# Minibinder variants against a Cetobacterium HxlR-type protein

The target is an HTH hxlR-type domain-containing protein from Cetobacterium.

Target sequence: MEEIMVENKNTDHCPVELTALILGKKWVPTIIFSLKDIELRLGELQRLLGCSKKILIEQLNILVLHKIVENRKVYKGNTVESYYTLTDCGKELLPILKDMKSFGCKFEENIKK

The binder is a 63-residue helical minibinder with this starting sequence: SEAEARQIENDLDMKIADVLAYLIRQLEANGGRYADQIVADFERASDQILADYEAAMEAWKNQ

In silico complex, binder last:
Amino acid sequence: MEEIMVENKNTDHCPVELTALILGKKWVPTIIFSLKDIELRLGELQRLLGCSKKILIEQLNILVLHKIVENRKVYKGNTVESYYTLTDCGKELLPILKDMKSFGCKFEENIKK
Amino acid sequence: SEAEARQIENDLDMKIADVLAYLIRQLEANGGRYADQIVADFERASDQILADYEAAMEAWKNQ
């Protein structure tokens, strides 16, 4: 339940804390990177990540609910397929995640000493 | 056949998308009220959809 909704009705919240709550979910950074410049079906994304379908659906629902990811129907003749893609808001997270990755790499090297 | 497996996957994708759209509409229509109940209903529906998908894939593998 908490993972599907991020809600802040308190006037003394920190905007960085809101972002950290979203990005701190286990598969969220990997999902966002995996959707860079591409749209993917649920099964394609699951195979790329290697997590269970249940976990992936839960994380995608959080991202769609917060309008970071979009679920789109694509019509191919008589069939319709469902794809996930980044919204404009979601694309703004890519440089942020890139910087977090860079810091993480440096931090790991310090720990190994 | 592989076409049957693709149809089973597409059915999962579409049902999950429909239930998520329904969740969002319910949360918006209630202004966030009853969120625990609405989310619990979504989780039950999603779990059932996954269970049905798993049964269909198992049947396909055993043919």
């Amino acid at each position: 339940m908490e993972e599907i909704m991020v809600e802040n009705k308190n006037t003394d919240h920190c905007p960085v804390e809101l972002t950290a709550l979203i990005l701190g979910k286990k598969w969220v950074p990997t999902i966002i990177f995996s959707l860079k410049d591409i749209e993917l079906r649920l099964g394609e994304l699951q195979r790329l990540l290697g997590c269970s379908k249940k976990i992936l659906i839960e994380q995608l629902n959080i991202l769609v609910l917060h309008k970071i990811v979009e679920n789109r129907k694509v019509y191919k003749g008589n069939t319709v397929e469902s794809y996930y893609t980044l919204t404009d808001c979601g694309k703004e997270l890519l440089p942020i995640l890139k910087d977090m990755k860079s810091f993480g790499c440096k931090f790991e090297e310090n720990i190994k000493k | 056949s592989e076409a049957e497996a693709r149809q089973i996957e597409n059915d999962l994708d579409m049902k999950i998308a429909d239930v998520l759209a329904y969740l969002i509409r319910q949360l918006e229509a209630n202004g966030g009220r009853y969120a625990d109940q609405i989310v619990a209903d979504f989780e039950r529906a999603s779990d059932q959809i996954l269970a049905d998908y798993e049964a269909a894939m198992e049947a396909w593998k055993n043919q």

The site includes the target's helical residues Leu42, Lys53, Lys54, Ile57, Asn61, Val64 and Leu65, the strand residues Lys73 and Val80 to Ser82, and the N-terminal segment. Binder helix 1 spans the strand and helical parts, while helix 2 lies by target Lys53, Lys54, Asn61 and Ile4.

All structures and outcomes here come from computation, not from an assay. Each variant is made from the best design so far, called the reference, and compared with it.

## F42L

For F42L, predicted binding to the target is much lower. In the reference, Phe42 on binder helix 2 rests against target Asn61. With leucine there is no reliable model of the complex, so the cause is inferred: the smaller side chain may not fill the space of the ring.

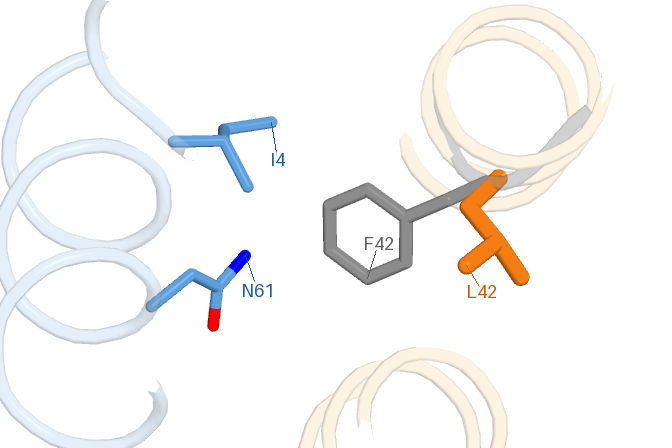
F42L overlaid on the reference pose, with the old side chain gray, the new one orange, and target Ile4 and Asn61 blue. Only one of the repeated predictions is pictured each time, with dashes for its possible hydrogen bonds; the text follows the consensus of the predictions, so the two can differ.

## Y53D

Y53D is flagged for a possible loss of predicted affinity. Tyr53 on binder helix 2 lies against target Lys53, and the variant cannot be placed with confidence. Aspartate complements the lysine's charge, but a broad ring along its hydrocarbon stem may be worth more.

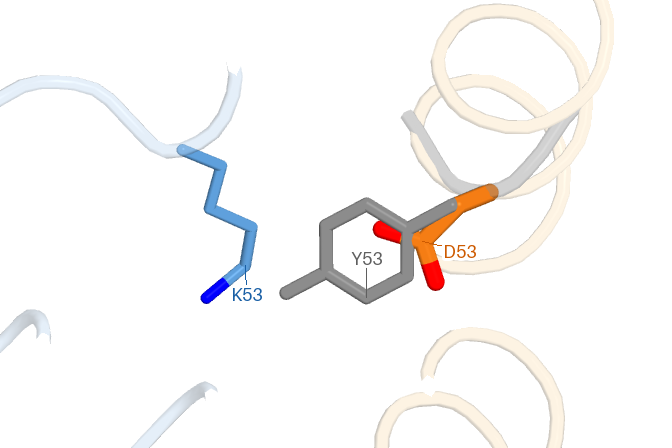
Y53D overlaid on the reference pose beside target Lys53.

## L20K/L23M

L20K/L23M is expected to weaken the complex greatly. On binder helix 1, Leu20 contacts target Asn61 and Val64, while Leu23 has no consistent partner. The variant's placement is uncertain. Burying a charge at position 20 could be costly, but the two mutations are not separated.

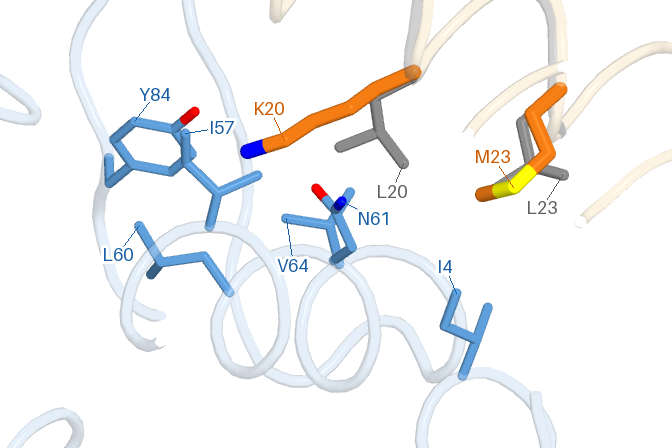
L20K/L23M overlaid on the reference pose near target Ile4, Asn61 and Val64.

## L12V

With L12V present, the binder's hold is predicted to loosen sharply. Leu12 on binder helix 1 sits against target Leu42 and Lys53, and valine yields no dependable bound model. Valine is also nonpolar, so its shorter reach or lower helix propensity may be responsible.

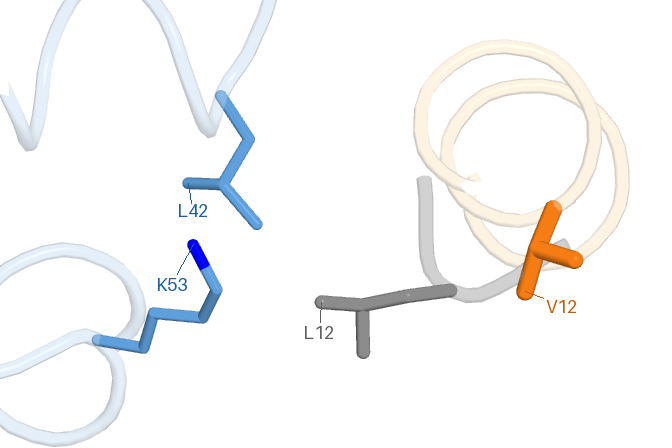
L12V overlaid on the reference pose with target Leu42 and Lys53.

## L50P/Y53R

The L50P/Y53R variant is predicted to be far less able to bind. Leu50 on binder helix 2 meets target Lys53 and Lys54, and binder Tyr53 shares the first of these. No clear binding arrangement remains. Proline may disrupt the helix and arginine may repel the lysines, though neither effect is isolated.

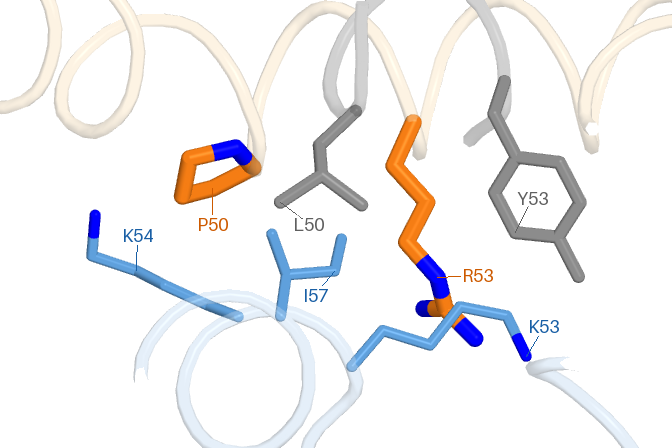
L50P/Y53R overlaid on the reference pose with target Lys53, Lys54 and Ile57.

## D13I/I16D

Prediction places D13I/I16D far below the reference. On binder helix 1, Asp13 only grazes target Arg41, Leu42 and Ser82, whereas Ile16 makes a hydrophobic contact with target Ile57. The variant has no trustworthy placement. A carboxylate facing that isoleucine is a plausible penalty, although D13I may contribute.

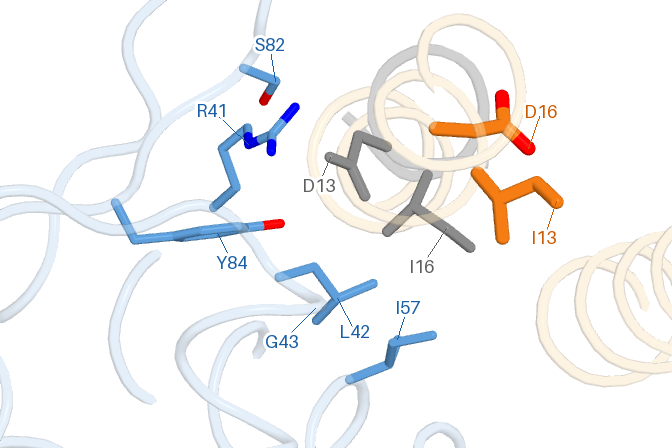
D13I/I16D overlaid on the reference pose near target Arg41, Leu42, Ile57 and Ser82.

## L12F/F42Y

For L12F/F42Y, predicted binding is higher. Binder Phe12 keeps the contacts with target Leu42 and Lys53, now using a larger side chain. Binder Tyr42 still rests on target Asn61 and adds a hydrogen bond to it. Elsewhere, binder Ile24 gains contact with target Leu65.

Both mutations preserve existing packing while offering something extra, nonpolar surface in one case and a hydroxyl in the other. Either or both could explain the gain, and both carry forward into the new reference.

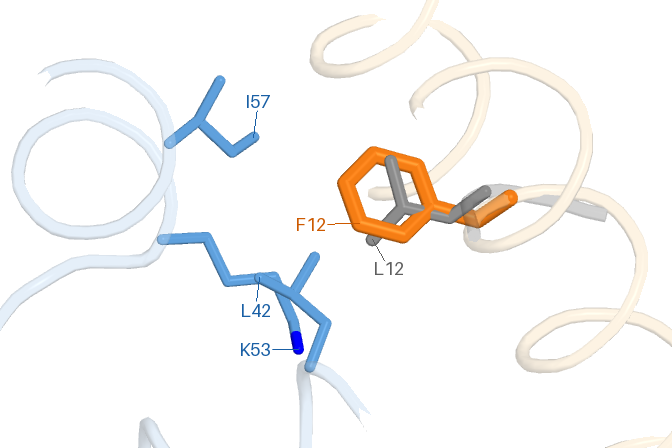
L12F with target Leu42, Lys53 and Ile57.

## K15G/Y42M

K15G/Y42M is flagged for a possible large loss of predicted affinity. Lys15 on binder helix 1 has no stable target contact, but glycine tends to destabilize helices. Methionine at binder position 42 removes the ring and hydroxyl that face target Asn61. The modelled complex is too uncertain to show new contacts.

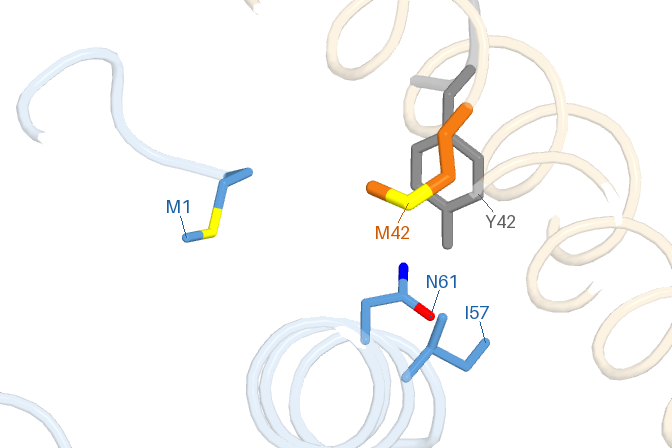
The Y42M mutation of K15G/Y42M with target Met1, Ile57 and Asn61.

## Y42M

Y42M alone is expected to weaken the complex. Binder Met42 only brushes target Asn61, where tyrosine both packs and hydrogen bonds, and the salt bridge from binder Glu9 to target Lys53 also disappears. Together with F42L, this suggests that the position suits an aromatic ring. The loss is smaller than for K15G/Y42M, so the glycine probably carries its own cost.

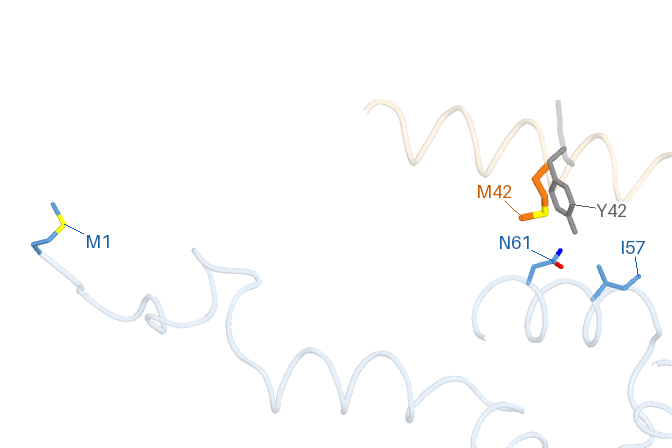
Y42M with target Met1, Ile57 and Asn61.

## D47H

With D47H in place, the modelled hold on the target loosens. Asp47 on binder helix 2 forms a salt bridge with target Lys54, while histidine finds no lasting contact. A mostly neutral ring presumably cannot replace the negative charge.

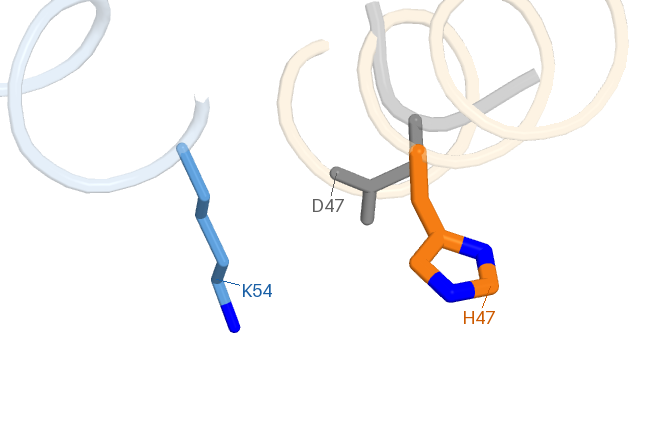
D47H with target Lys54.

## I24K

I24K is predicted to leave the binder less able to bind. Ile24 on binder helix 1 covers target Val64 and Leu65, but lysine only skims Leu65. Binder Leu23 picks up a contact with that leucine, apparently without making up the difference. This nonpolar patch seems better served by a hydrophobic side chain.

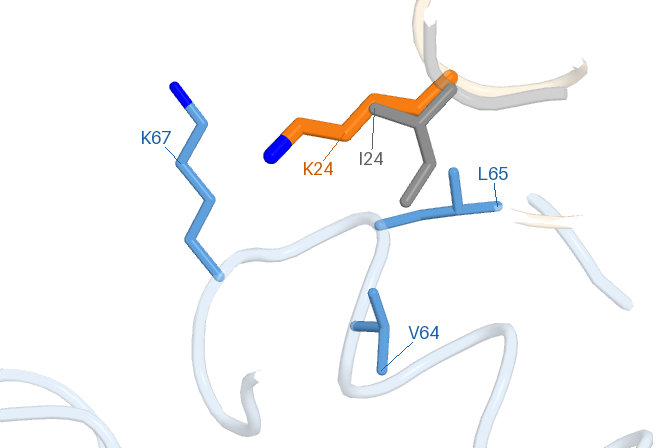
I24K with target Val64, Leu65 and Lys67.

## D18Y/A35Y

The computed ranking puts D18Y/A35Y far below the reference. Asp18 on binder helix 1 forms a salt bridge with target Lys73, and Ala35 on binder helix 2 has no regular partner. The variant does not settle into a credible pose. Losing the charge pair may matter, but so may the added bulk at position 35.

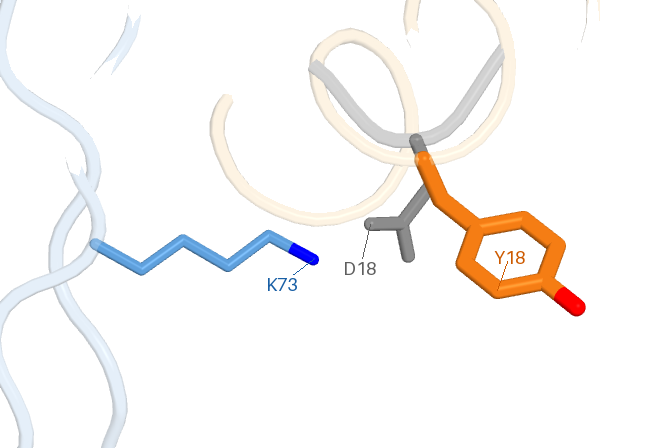
D18Y overlaid on the reference pose beside target Lys73.

## L20N/E43V

For L20N/E43V, computed binding is much lower. Binder Leu20 contacts target Asn61 and Val64, and Glu43 on binder helix 2 lies against target Met1. The new contacts cannot be assigned reliably. Asparagine offers less nonpolar surface than leucine, and both new residues are poorer helix formers, so either mutation could be responsible.

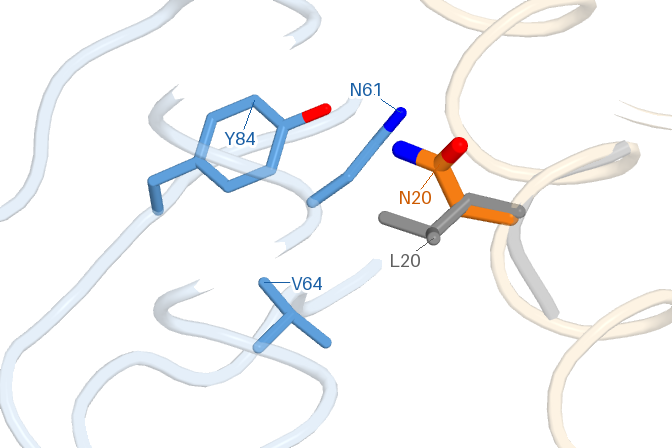
L20N overlaid on the reference pose with target Asn61, Val64 and Tyr84.

## L20Q

L20Q is flagged for a possible large gain in predicted affinity. Binder Gln20 keeps leucine's contact with target Val64 and replaces simple packing on target Asn61 with a hydrogen bond. Glutamine appears to suit this mixed surface, with methylene groups for the valine and an uncharged amide for the asparagine. Its extra length may distinguish it from Asn20, although E43V clouds that comparison.

The wider interface also shifts. Binder Leu23 now meets target Ile4 and Asn61, and binder Glu28 forms a salt bridge with target Lys67, while binder Leu50 loses contact with target Lys54. L20Q joins L12F/F42Y in the reference.

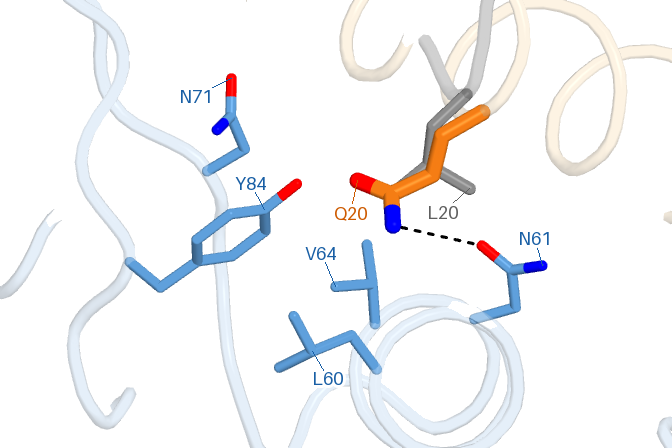
L20Q with target Leu60, Asn61, Val64, Asn71 and Tyr84.

## F12R/I24N

F12R/I24N is expected to weaken the complex severely. Binder Phe12 lies against target Leu42 and Lys53, and binder Ile24 against target Val64 and Leu65. Both hydrophobic side chains become polar, and no convincing pose results. Arginine may repel the lysine and asparagine may cover the nonpolar patch poorly, but their shares are unknown.

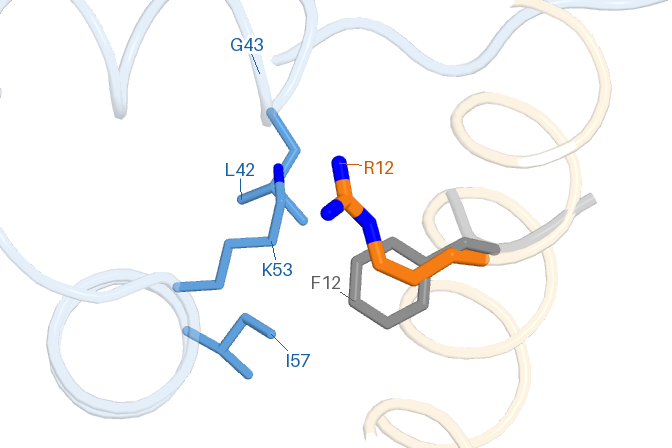
F12R overlaid on the reference pose near target Leu42, Lys53 and Ile57.

## L23K

With L23K present, the binder's hold is predicted to loosen greatly. Binder Leu23 touches target Ile4 and Asn61, and lysine retains only Asn61. Binder Gln20 loses its hydrogen bond to that asparagine, and binder Leu27 separates from target Ile4 and Met5, although binder Leu50 regains target Lys54. The charge seems to disturb both the hydrophobic cluster at the target's N-terminus and the neighbouring polar contact.

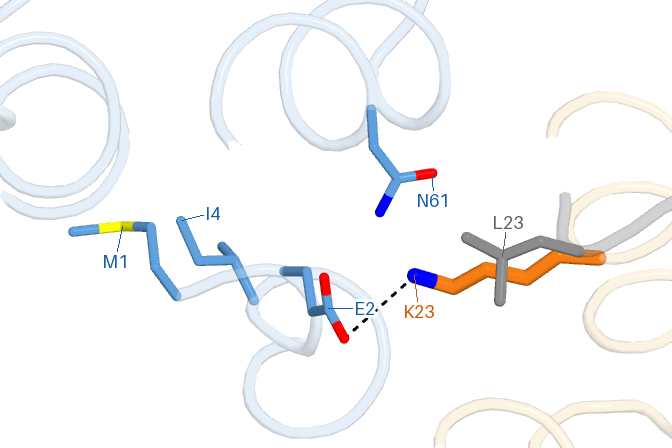
L23K with target Met1, Glu2, Ile4 and Asn61.

## E9D/D18L

The E9D/D18L variant is modelled as far less able to bind. In this reference, Glu9 on binder helix 1 has only a marginal contact with target Lys53, while binder Asp18 still pairs with target Lys73. The variant's bound geometry is unresolved. E9D keeps its charge and D18L does not, making the lost salt bridge the likelier cause, though it is not tested alone.

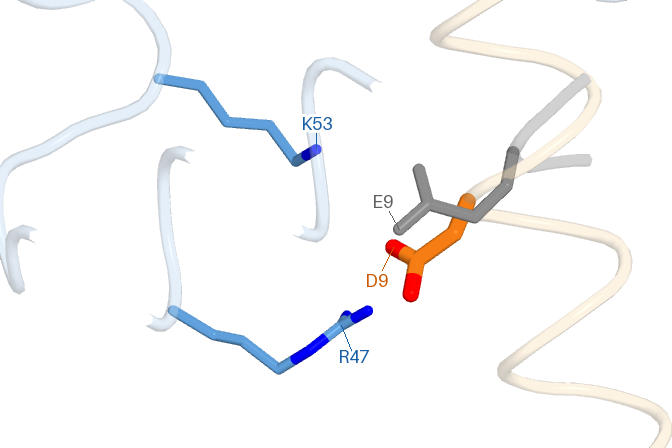
E9D with target Arg47 and Lys53.

## L23T

Prediction ranks L23T far below the reference. Binder Thr23 contacts target Leu65 instead of Ile4 and Asn61, and binder Leu27 also loses target Ile4. Several contacts appear: binder Phe12 with target Ile57, binder Leu50 with target Lys54, and a hydrogen bond from binder Gln20 to target Tyr84.

These additions do not rescue the variant. Both L23T and L23K give up packing on target Ile4, which suggests that this contact matters more than those gained.

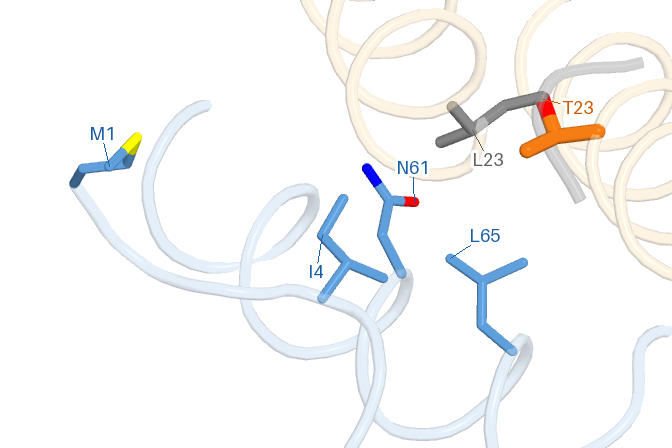
L23T with target Met1, Ile4, Asn61 and Leu65.

## F12D/Y53R

For F12D/Y53R, predicted binding is much lower. Binder Phe12 and Tyr53 approach target Lys53 from separate helices, and Phe12 also meets target Leu42. Without the two rings, the binder cannot be positioned reliably. Charged replacements probably sacrifice packing around the lysine's stem, but neither can be blamed individually.

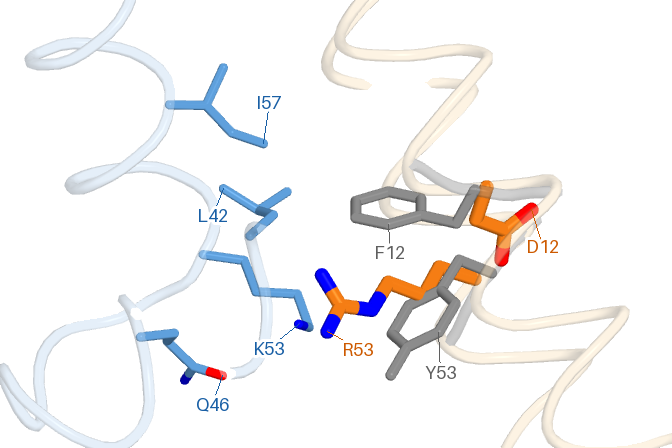
F12D/Y53R overlaid on the reference pose with target Leu42, Gln46, Lys53 and Ile57.

## L12F/L20Q/F42Y

The best design overall carries L12F/L20Q/F42Y. Its predicted binding is far better than that of the starting design, and its interface is modelled with confidence.

Final sequence: SEAEARQIENDFDMKIADVQAYLIRQLEANGGRYADQIVADYERASDQILADYEAAMEAWKNQ

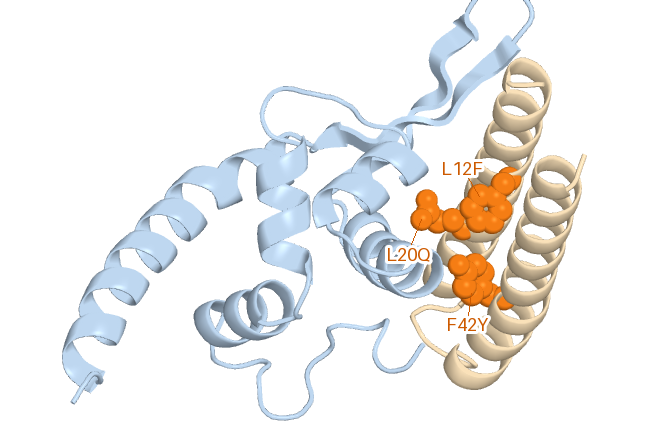
The whole final complex, with the target pale blue, the binder pale orange and the L12F/L20Q/F42Y side chains as orange spheres.

## What this target wants from a binder

Around target Asn61, the predictions favor neutral side chains that both pack and hydrogen bond: glutamine at binder position 20 and tyrosine at 42. Nearby, they favor binder Leu23 against target Ile4 and binder Ile24 against target Val64 and Leu65. Around target Lys53, they favor large packing residues, Phe12 and Tyr53 in the binder, although the benefit of L12F is never separated from F42Y.

Acidic residues are favored where they form salt bridges: binder Asp47 with target Lys54 and, on the evidence of double mutants, binder Asp18 with target Lys73. Support for the binder's hydrophobic Ile16 and Leu50 likewise comes only from double mutants. Binder Asn10, Met14, Leu27, Glu28 and Val39 make modelled contacts but are never varied.

The predictions disfavor shrinking binder position 12, removing the rings at 42 or 53, placing lysine at 23 or 24, and placing threonine at 23. Proline or glycine within the helices also looks costly. The favored changes keep existing packing and add a polar group where the target offers a partner for it.